# Mutating a nanobody against a Bacillota DUF3791 domain-containing protein

The target is a DUF3791 domain-containing protein from Bacillota.

Target sequence: MGRKTAFLIYCMERYRYFKRLSGAETAKIFEKYDVYGYIMKYFESLHTMGDSCIVQDIDDYIRGMDGLGETVTD

Starting nanobody (VHH), numbered sequentially along the chain: QVQLVESGGGLVQAGGSLRLSCAASGRDFYILAAGWFRQAPGKEREFVAVVKWNTGSTDYAHSVKGRFTISRDNAKNTVYLQMNSLKPEDTAVYYCAVRLPMPGRRASDYWGQGTQVTVSS

Folding the sequences together gives this model.
């Protein structure tokens, strides 16, 4: 298993855990927003981050696809 | 960093059509979403249309739905707005905007300089 593929699986599991989701729910979110493509593109930045930071960053990425031109709310 | 160049604006008669283009260029960037906004004199900037870059999913302001179509070309990093059945109330400066991710930080929006669309009656 390649290093980037192993990292993707790690990100999916940490996302599932922190968000209190099922594996199926996590897979649907990652498919809907192409989280795989995002993680592969930014692997060099993301893989040096702690798991809670990675999960927050994925949430920020997903929210970034919504609300163009809007101020990000807390 | 990214630079946005809008084109395609101009003067058109009511009922006419225009196609706006916005080319994004720069070093090593990833577009999350791209869209169009407009601002008429004395009014606040308003949302027109958005496309989610990876999925192609679109959304529109109610006032333009059915008349305007947003699309994108991944290979050219370009977003388009096809404006049909134009009305005088569509007269505004149209702004292109893109949202870029910032790993470890909040995503940032970048804006073009705007292109004037004037619809005469």
């Amino acid at each position: 298993m390649g290093r980037k593929t192993a990292f993707l699986i790690y990100c999916m599991e940490r996302y599932r855990y922190f968000k209190r989701l099922s594996g199926a729910e996590t897979a649907k979110i990652f498919e809907k927003y192409d989280v795989y493509g995002y993680i592969m593109k930014y692997f060099e930045s993301l893989h040096t981050m702690g798991d809670s930071c990675i999960v927050q960053d994925i949430d920020d990425y997903i929210r970034g696809m919504d609300g163009l031109g809007e101020t990000v709310t807390d | 960093q990214v630079q946005l160049v809008e084109s395609g604006g101009g003067l058109v008669q009511a009922g006419g059509s225009l196609r706006l283009s916005c080319a994004a260029s720069g070093r090593d960037f990833y577009i999350l979403a791209a869209g169009w906004f407009r601002q008429a004199p004395g009014k606040e900037r308003e949302f027109v249309a958005v496309v989610k870059w990876n999925t192609g999913s679109t959304d529109y302001a109610h006032s333009v739905k059915g008349r305007f179509t947003i699309s994108r070309d991944n290979a050219k990093n370009t977003v388009y707005l096809q404006m049909n059945s134009l009305k005088p109330e569509d007269t505004a400066v149209y702004y292109c905007a893109v949202r870029l991710p910032m790993p470890g930080r909040r995503a940032s929006d970048y804006w073009g300089q705007g292109t004037q669309v004037t619809v005469s009656s």

Every structure and binding outcome here is a computed prediction, and none has been measured.

## Side chains of CDR1 and CDR3

Mutating binder Ala33 to Asp in CDR1 and Asp109 to Tyr in CDR3 is predicted to be damaging. One loop gains a negative charge while the other trades one for an aromatic ring. Neither the starting nanobody nor this variant has a reliable position on the target, so contacts cannot explain the result. The starting design remains the template, the best design so far, on which each new variant is built.

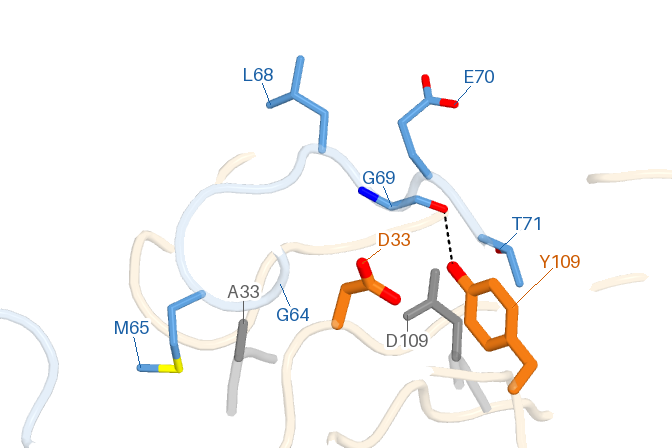
Binder Asp109 to Tyr and Ala33 to Asp, with old side chains in gray, new ones in orange, and target Gly64, Met65 and Leu68 through Thr71 in blue. Each close-up shows one of several predicted models, with close polar atoms joined by dashes; the discussion ignores those that don't recur across predictions.

With Tyr30 to Phe in CDR1 and Ala97 to Tyr in CDR3, the nanobody is less likely to bind, by the model. The first mutation removes only a hydroxyl, while the second adds a large ring at the base of the loop. The placement stays uncertain, and their effects cannot be separated.

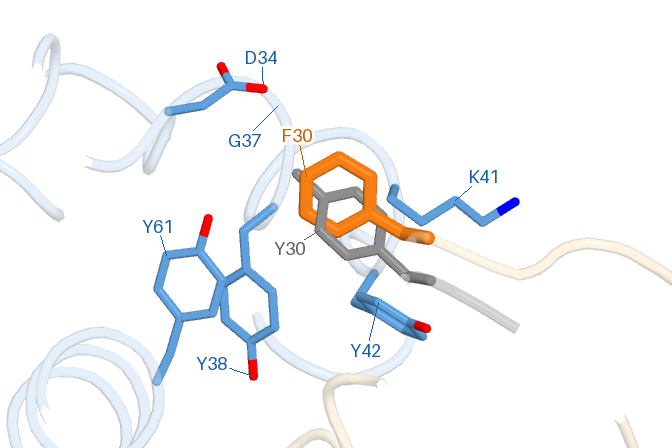
Binder Tyr30 to Phe, with target Asp34, Tyr38, Lys41, Tyr42 and Tyr61.

Binder Asp109 to Met, made alone, is predicted to be damaging. A flexible, nonpolar side chain is apparently a poor substitute for this CDR3 carboxylate, though there is no dependable structure to show why.

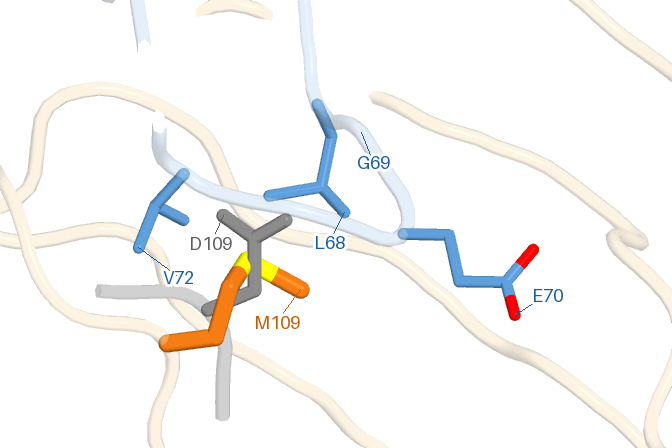
Binder Asp109 to Met, with target Leu68, Gly69, Glu70 and Val72.

Changing binder Pro103 to Val in CDR3 is predicted to be tolerated, with essentially no change. Both residues are small and nonpolar, which may explain the similar result. The complex is still poorly defined, and the template keeps proline.

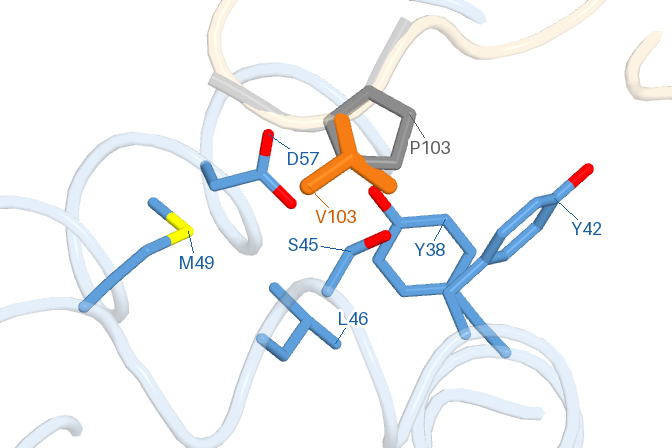
Binder Pro103 to Val, with target Tyr42, Ser45, Leu46 and Met49.

Binder Tyr30 to Ser together with Pro103 to Arg makes binding less likely, by the model. CDR1 loses an aromatic surface and CDR3 gains a long, charged side chain. Without trustworthy contacts, either could be responsible.

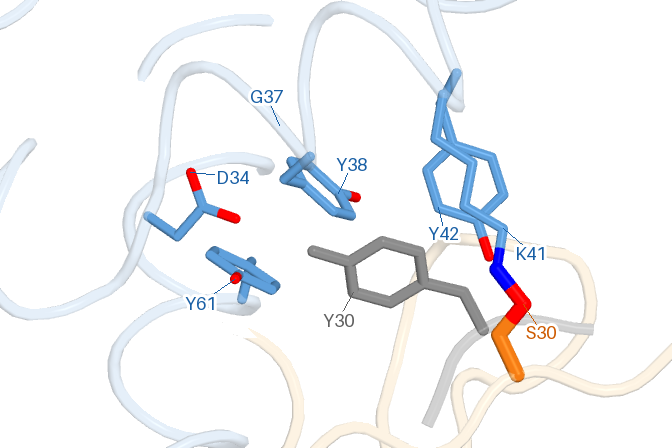
Binder Tyr30 to Ser, with target Gly37, Tyr38, Lys41, Tyr42 and Tyr61.

The CDR3 mutation Arg99 to Thr is predicted to be damaging. Threonine lacks the reach and positive charge of arginine and offers fewer hydrogen bonds. Any of these losses might matter, but neither design docks clearly enough to tell.

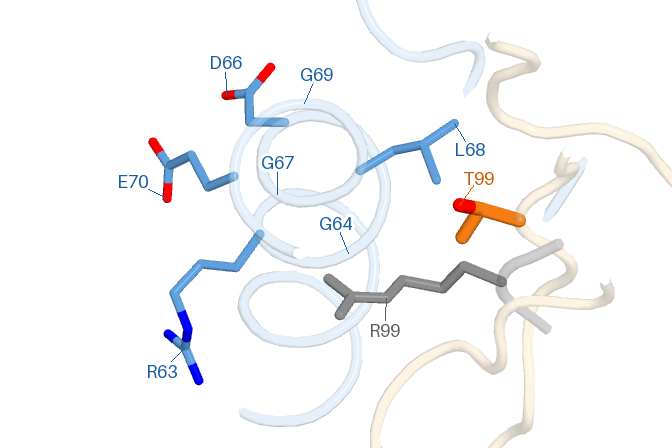
Binder Arg99 to Thr, with target Gly64, Asp66, Gly67, Leu68 and Glu70.

A variant carrying Pro103 to Lys and Asp109 to Leu is less likely to bind, by the model. Both mutations make CDR3 more positive, one by adding an amine and the other by removing an acid. No reliable interface is available to connect that shift to the outcome.

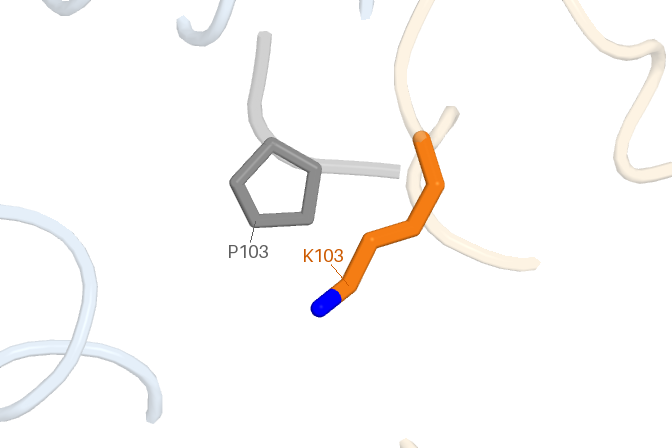
Binder Pro103 to Lys, with the old binder laid onto the new pose and no target residue near enough to draw.

## Around CDR1 positions 30 to 33

Replacing binder Ala33 with Trp is predicted to be damaging. A methyl group gives way to the largest side chain, so crowding is a possible cause, although the uncertain docking cannot confirm it.

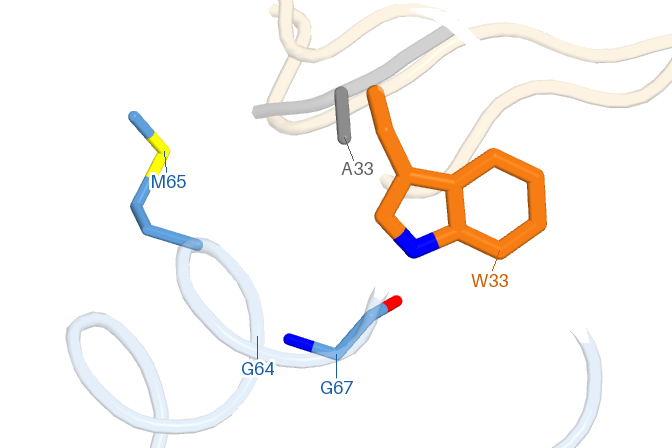
Binder Ala33 to Trp, with target Gly64, Met65 and Gly67.

Leu32 to Phe in CDR1, paired with Thr55 to Ser in CDR2, leaves the nanobody less likely to bind, by the model. Each mutation keeps the general chemistry of its position while changing the shape. There are no dependable contacts to say which is at fault.

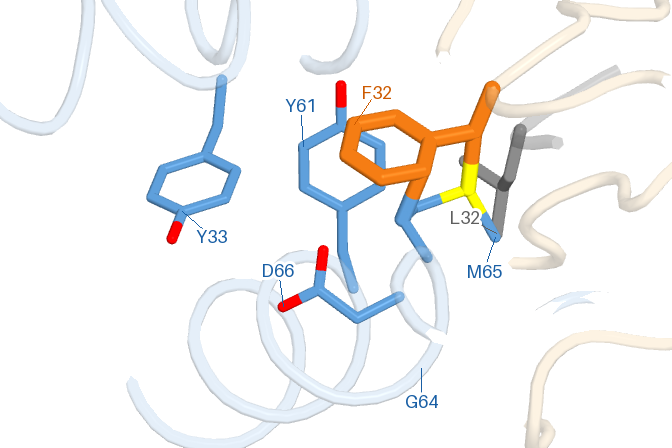
Binder Leu32 to Phe, with target Tyr33, Tyr61, Gly64 and Met65.

For binder Ala33 to Leu, the predicted effect is damaging, and the complex remains ill defined. Leucine and tryptophan have each fared worse than alanine, as has aspartate within a pair. This suggests that the position has room only for a small residue.

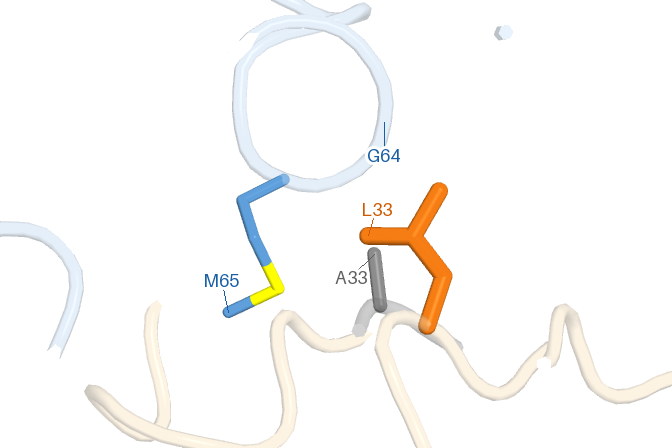
Binder Ala33 to Leu, with target Gly64 and Met65.

Combining binder Tyr30 to Pro with Asp109 to Glu gives a variant that is less likely to bind, by the model. Proline removes the aromatic ring and restricts the CDR1 backbone, while glutamate extends the CDR3 acid by one carbon. No settled geometry distinguishes their effects, and the template is still the starting design.

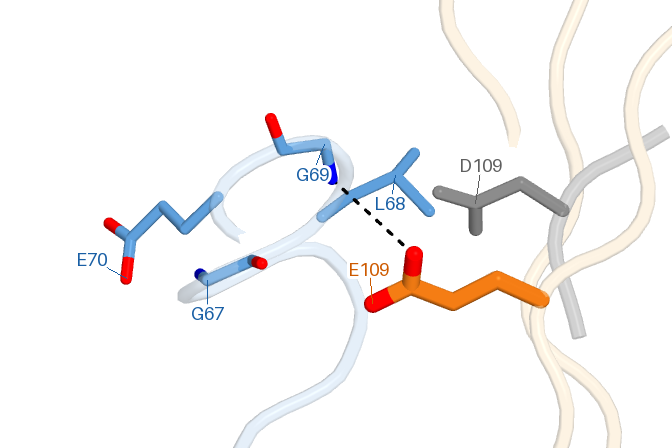
Binder Asp109 to Glu, with target Gly67, Leu68, Gly69 and Glu70.

Mutating binder Tyr30 to Trp makes the nanobody far more likely to bind, by the model. Where the tyrosine design has no reliable placement, this variant takes up a defined position. Trp30 lies against target Asp34, Gly37, Tyr38, Lys41, Tyr42 and Tyr61, and its backbone forms a hydrogen bond with Tyr42.

This largely helical patch is rich in tyrosines, and target Gly37 has no side chain to obstruct an incoming ring. The broad indole probably fills the space better than a single ring can. Trp30 is carried forward in the new template.

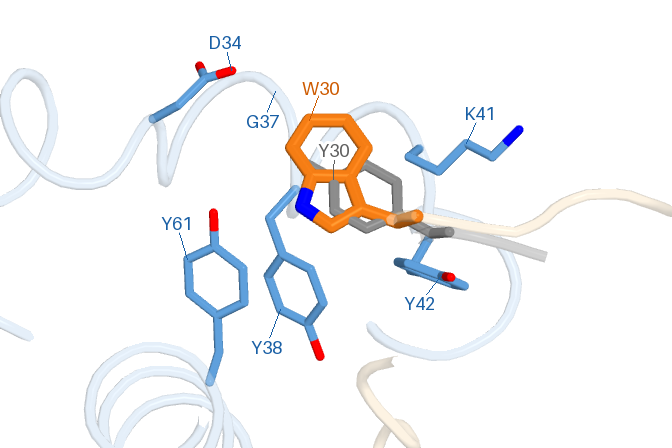
Binder Tyr30 to Trp, with target Asp34, Gly37, Tyr38, Lys41, Tyr42 and Tyr61.

## Contacts near target Gly69 and Asp34

On this template, binder Asp109 to Gln is predicted to be severely damaging. Asp109 forms a hydrogen bond with the backbone of target Gly69, whereas the glutamine variant no longer docks in a defined way. A short carboxylate is a good acceptor for a backbone NH, and glutamine alters both length and charge. A need for both features would also fit the earlier Met, Tyr, Leu and Glu variants, although only Met was tested alone. Asp109 stays.

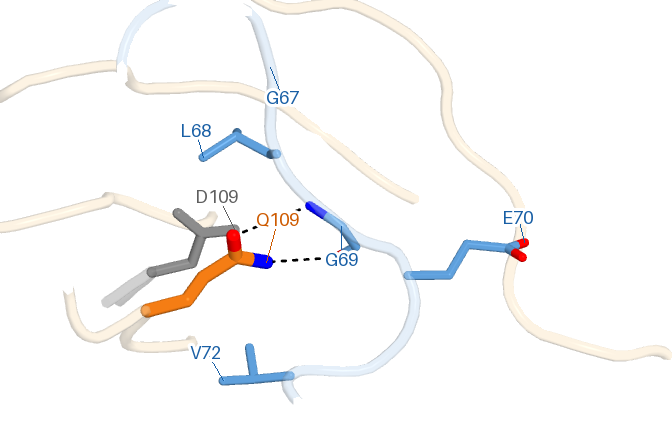
Binder Asp109 to Gln, with target Gly67, Leu68, Gly69, Glu70 and Val72.

In CDR2, Asn54 to His is predicted to be advantageous. Asparagine makes a hydrogen bond to the backbone of target Tyr33, and histidine gives this up to rest against target Asp34. Elsewhere, binder Lys52 comes into contact with target Met65, and Trp30 gains a hydrogen bond to target Tyr61 while losing its backbone bond to Tyr42.

The benefit may come from the flat imidazole surface, from a small resettling of the neighbouring loops, or from both. His54 joins Trp30 in the template.

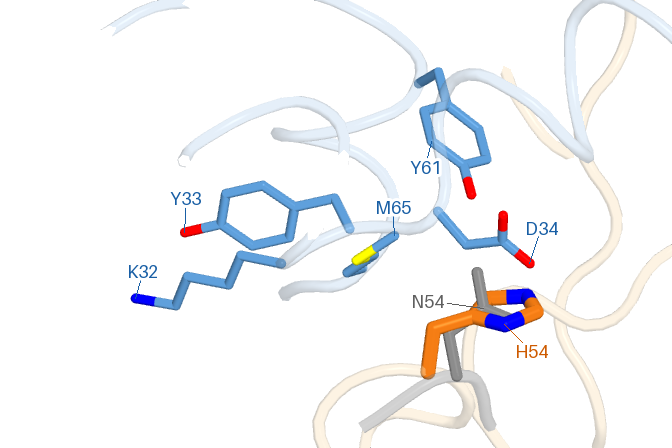
Binder Asn54 to His, with target Lys32, Tyr33, Asp34, Tyr61 and Met65.

## The target's Leu68 loop and helical face

With Val50 to Lys in CDR2 and Pro101 to Val in CDR3, the nanobody is far less likely to bind, by the model. In the template, Val50 touches target Leu68, and Pro101 sits against target Tyr38 and Tyr42. The variant cannot be placed reliably. Lysine may bring a charge into a nonpolar contact, and valine may loosen a loop shape held by proline, but neither effect is isolated. Both mutations are dropped.

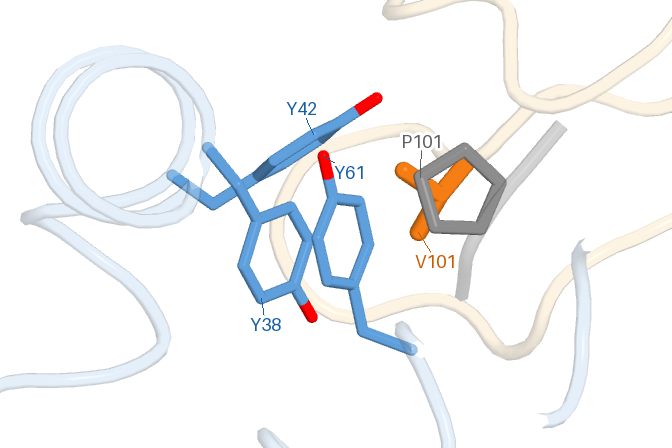
Binder Pro101 to Val, with the variant laid onto the earlier design's pose beside target Tyr38, Tyr42 and Tyr61.

Ala97 to Asn, at the base of CDR3, is predicted to be strongly damaging. Alanine fits against target Leu68, which asparagine only grazes. Binder Phe37 also loses contact with Leu68, and the hydrogen bonds from Arg99 to the target Gly67 backbone and from Asp109 to the Gly69 backbone disappear. A new contact between binder Ala33 and Leu68 does not compensate.

The larger, polar amide probably displaces the target leucine, and the surrounding loop with it. The template keeps Ala97.

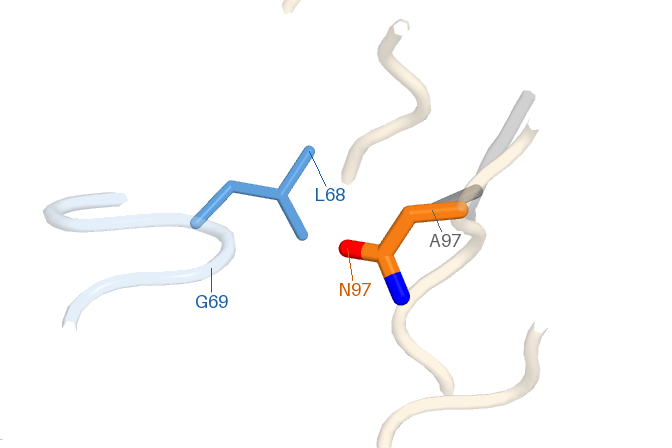
Binder Ala97 to Asn, with target Leu68 and Gly69.

Reverting binder His54 to Asn while mutating Arg99 to Lys makes binding much less likely, by the model. Position 54 exchanges its contact with target Asp34 for packing against Tyr33 and Met65, plus hydrogen bonds to the Tyr33 backbone and to Tyr61. Binder Trp30 loses its own bond to Tyr61. Lys99 still lies against target Gly64 and Leu68, but lacks arginine's hydrogen bonds to the backbone of Gly64, Asp66 and Gly67.

Arginine's flat guanidinium can reach several carbonyls at once, an arrangement that lysine struggles to copy despite having the same charge. That loss plausibly contributes, but the variant also undoes a favorable mutation, so the blame cannot go to Lys99 alone. His54 and Arg99 are retained.

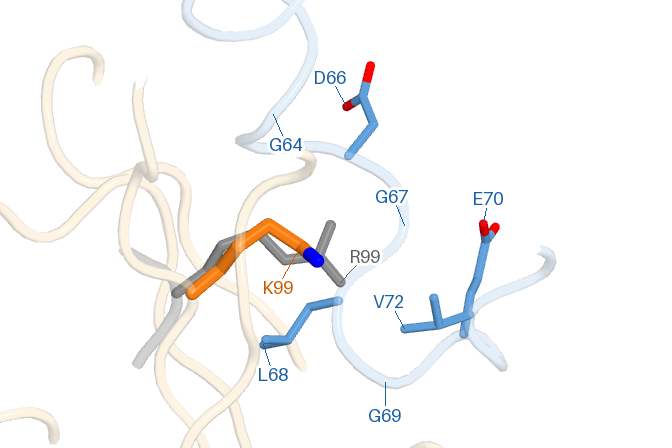
Binder Arg99 to Lys, with target Gly64, Asp66, Gly67, Leu68 and Glu70.

The pairing of Ala34 to Trp in CDR1 with Pro101 to Lys in CDR3 is predicted to be advantageous. Binder position 34 makes only glancing contact with target Leu68, both before and after. Where Pro101 rests on target Tyr38 and Tyr42, Lys101 runs along Tyr38, Asp60 and Tyr61, forming a hydrogen bond with Tyr38 and a salt bridge with Asp57. Binder Arg99 adds a bond to the target Glu70 backbone, and Pro103 reaches target Leu46. In exchange, binder Trp30, Lys52 and Ala97 lose their packing against target Asp34, Met65 and Leu68, respectively.

Lysine seems suited to this site because its hydrocarbon stem can lie along aromatic rings while its amine reaches an acid. However, Trp34 could also reshape the binder's loops, and no variant separates the two. Both enter the template.

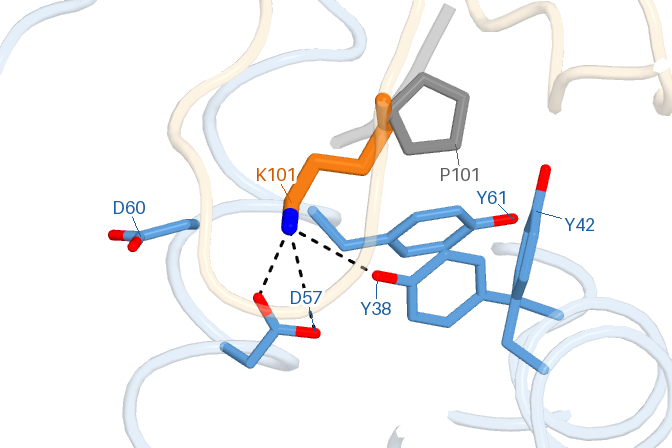
Binder Pro101 to Lys, with target Tyr38, Tyr42, Asp57, Asp60 and Tyr61.

A variant with Arg99 to Tyr and Lys101 to Leu in CDR3 is far less likely to bind, by the model. In the template, Arg99 bonds to the backbone of target Gly64, Asp66, Gly67 and Glu70, while Lys101 engages target Tyr38 and Asp57. With both replaced, no dependable complex emerges. Tyrosine cannot reproduce arginine's spread of donors, and leucine cannot form a salt bridge, so the lost polar interactions are a likely cause. Their separate shares are unknown, and neither mutation is kept.

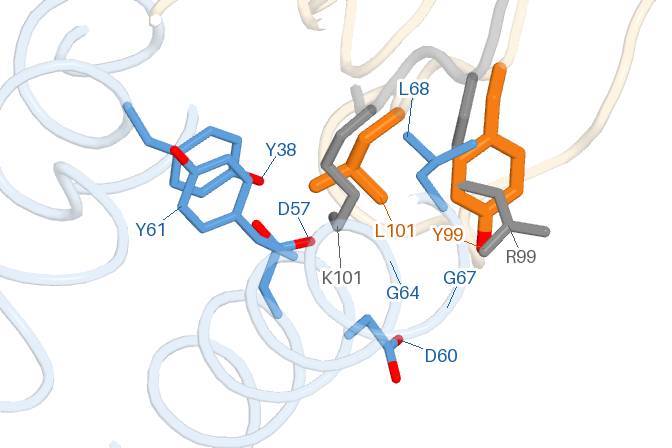
Binder Arg99 to Tyr and Lys101 to Leu, with target Tyr38, Asp57, Tyr61, Gly64, Gly67 and Leu68.

## The whole interface

The best design overall carries Tyr30 to Trp, Ala34 to Trp, Asn54 to His and Pro101 to Lys. By the model, it is far more likely to bind than the starting nanobody, although its interface is predicted with only moderate confidence.

Final sequence: QVQLVESGGGLVQAGGSLRLSCAASGRDFWILAWGWFRQAPGKEREFVAVVKWHTGSTDYAHSVKGRFTISRDNAKNTVYLQMNSLKPEDTAVYYCAVRLKMPGRRASDYWGQGTQVTVSS

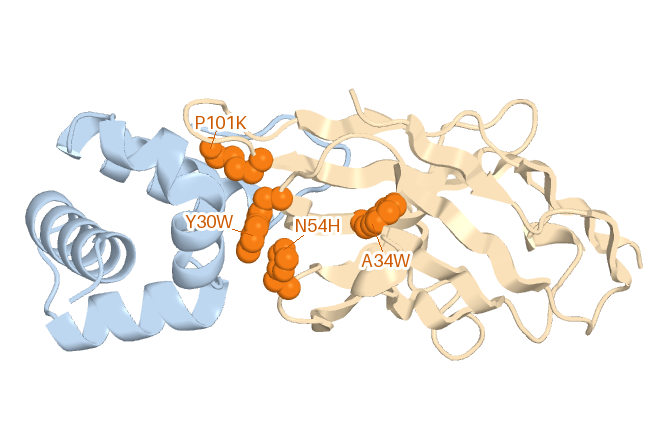
The whole final complex, with the target in pale blue, the binder in pale orange, and the mutated side chains Trp30, Trp34, His54 and Lys101 as orange spheres.

On the target's helical face, the predictions favor a large aromatic residue at binder position 30. Tryptophan is the clearest single gain, and in the final complex it sits against target Gly37, Tyr38, Lys41, Tyr42 and Tyr61, with hydrogen bonds to the last two. Binder Leu32, Met102 and Pro103 extend the nonpolar contact across the helices. Lysine at 101, within reach of target Asp57, is favored in combination with Trp34. Histidine is preferred to asparagine at 54, perhaps indirectly, since it is not among the final contacts.

Along the target loop around Leu68, the predictions favor side chains that can bond to exposed backbone, namely arginine at 99 and aspartate at 109. Leu68 itself meets nonpolar binder residues, including Ala33, Val50 and framework Phe37, while framework Trp111 covers target Gly69. Modelled salt bridges also join binder Asp28, Lys52 and Arg106 to target Lys41, Asp66 and Asp74, respectively, though no variant tests them.

The predictions argue against enlarging binder Ala33 or Ala97 and against replacing Arg99 or Asp109, even with similar residues. On the weaker evidence of paired mutations, they also discourage a charge at position 50, a small residue at 30, and valine or leucine at 101.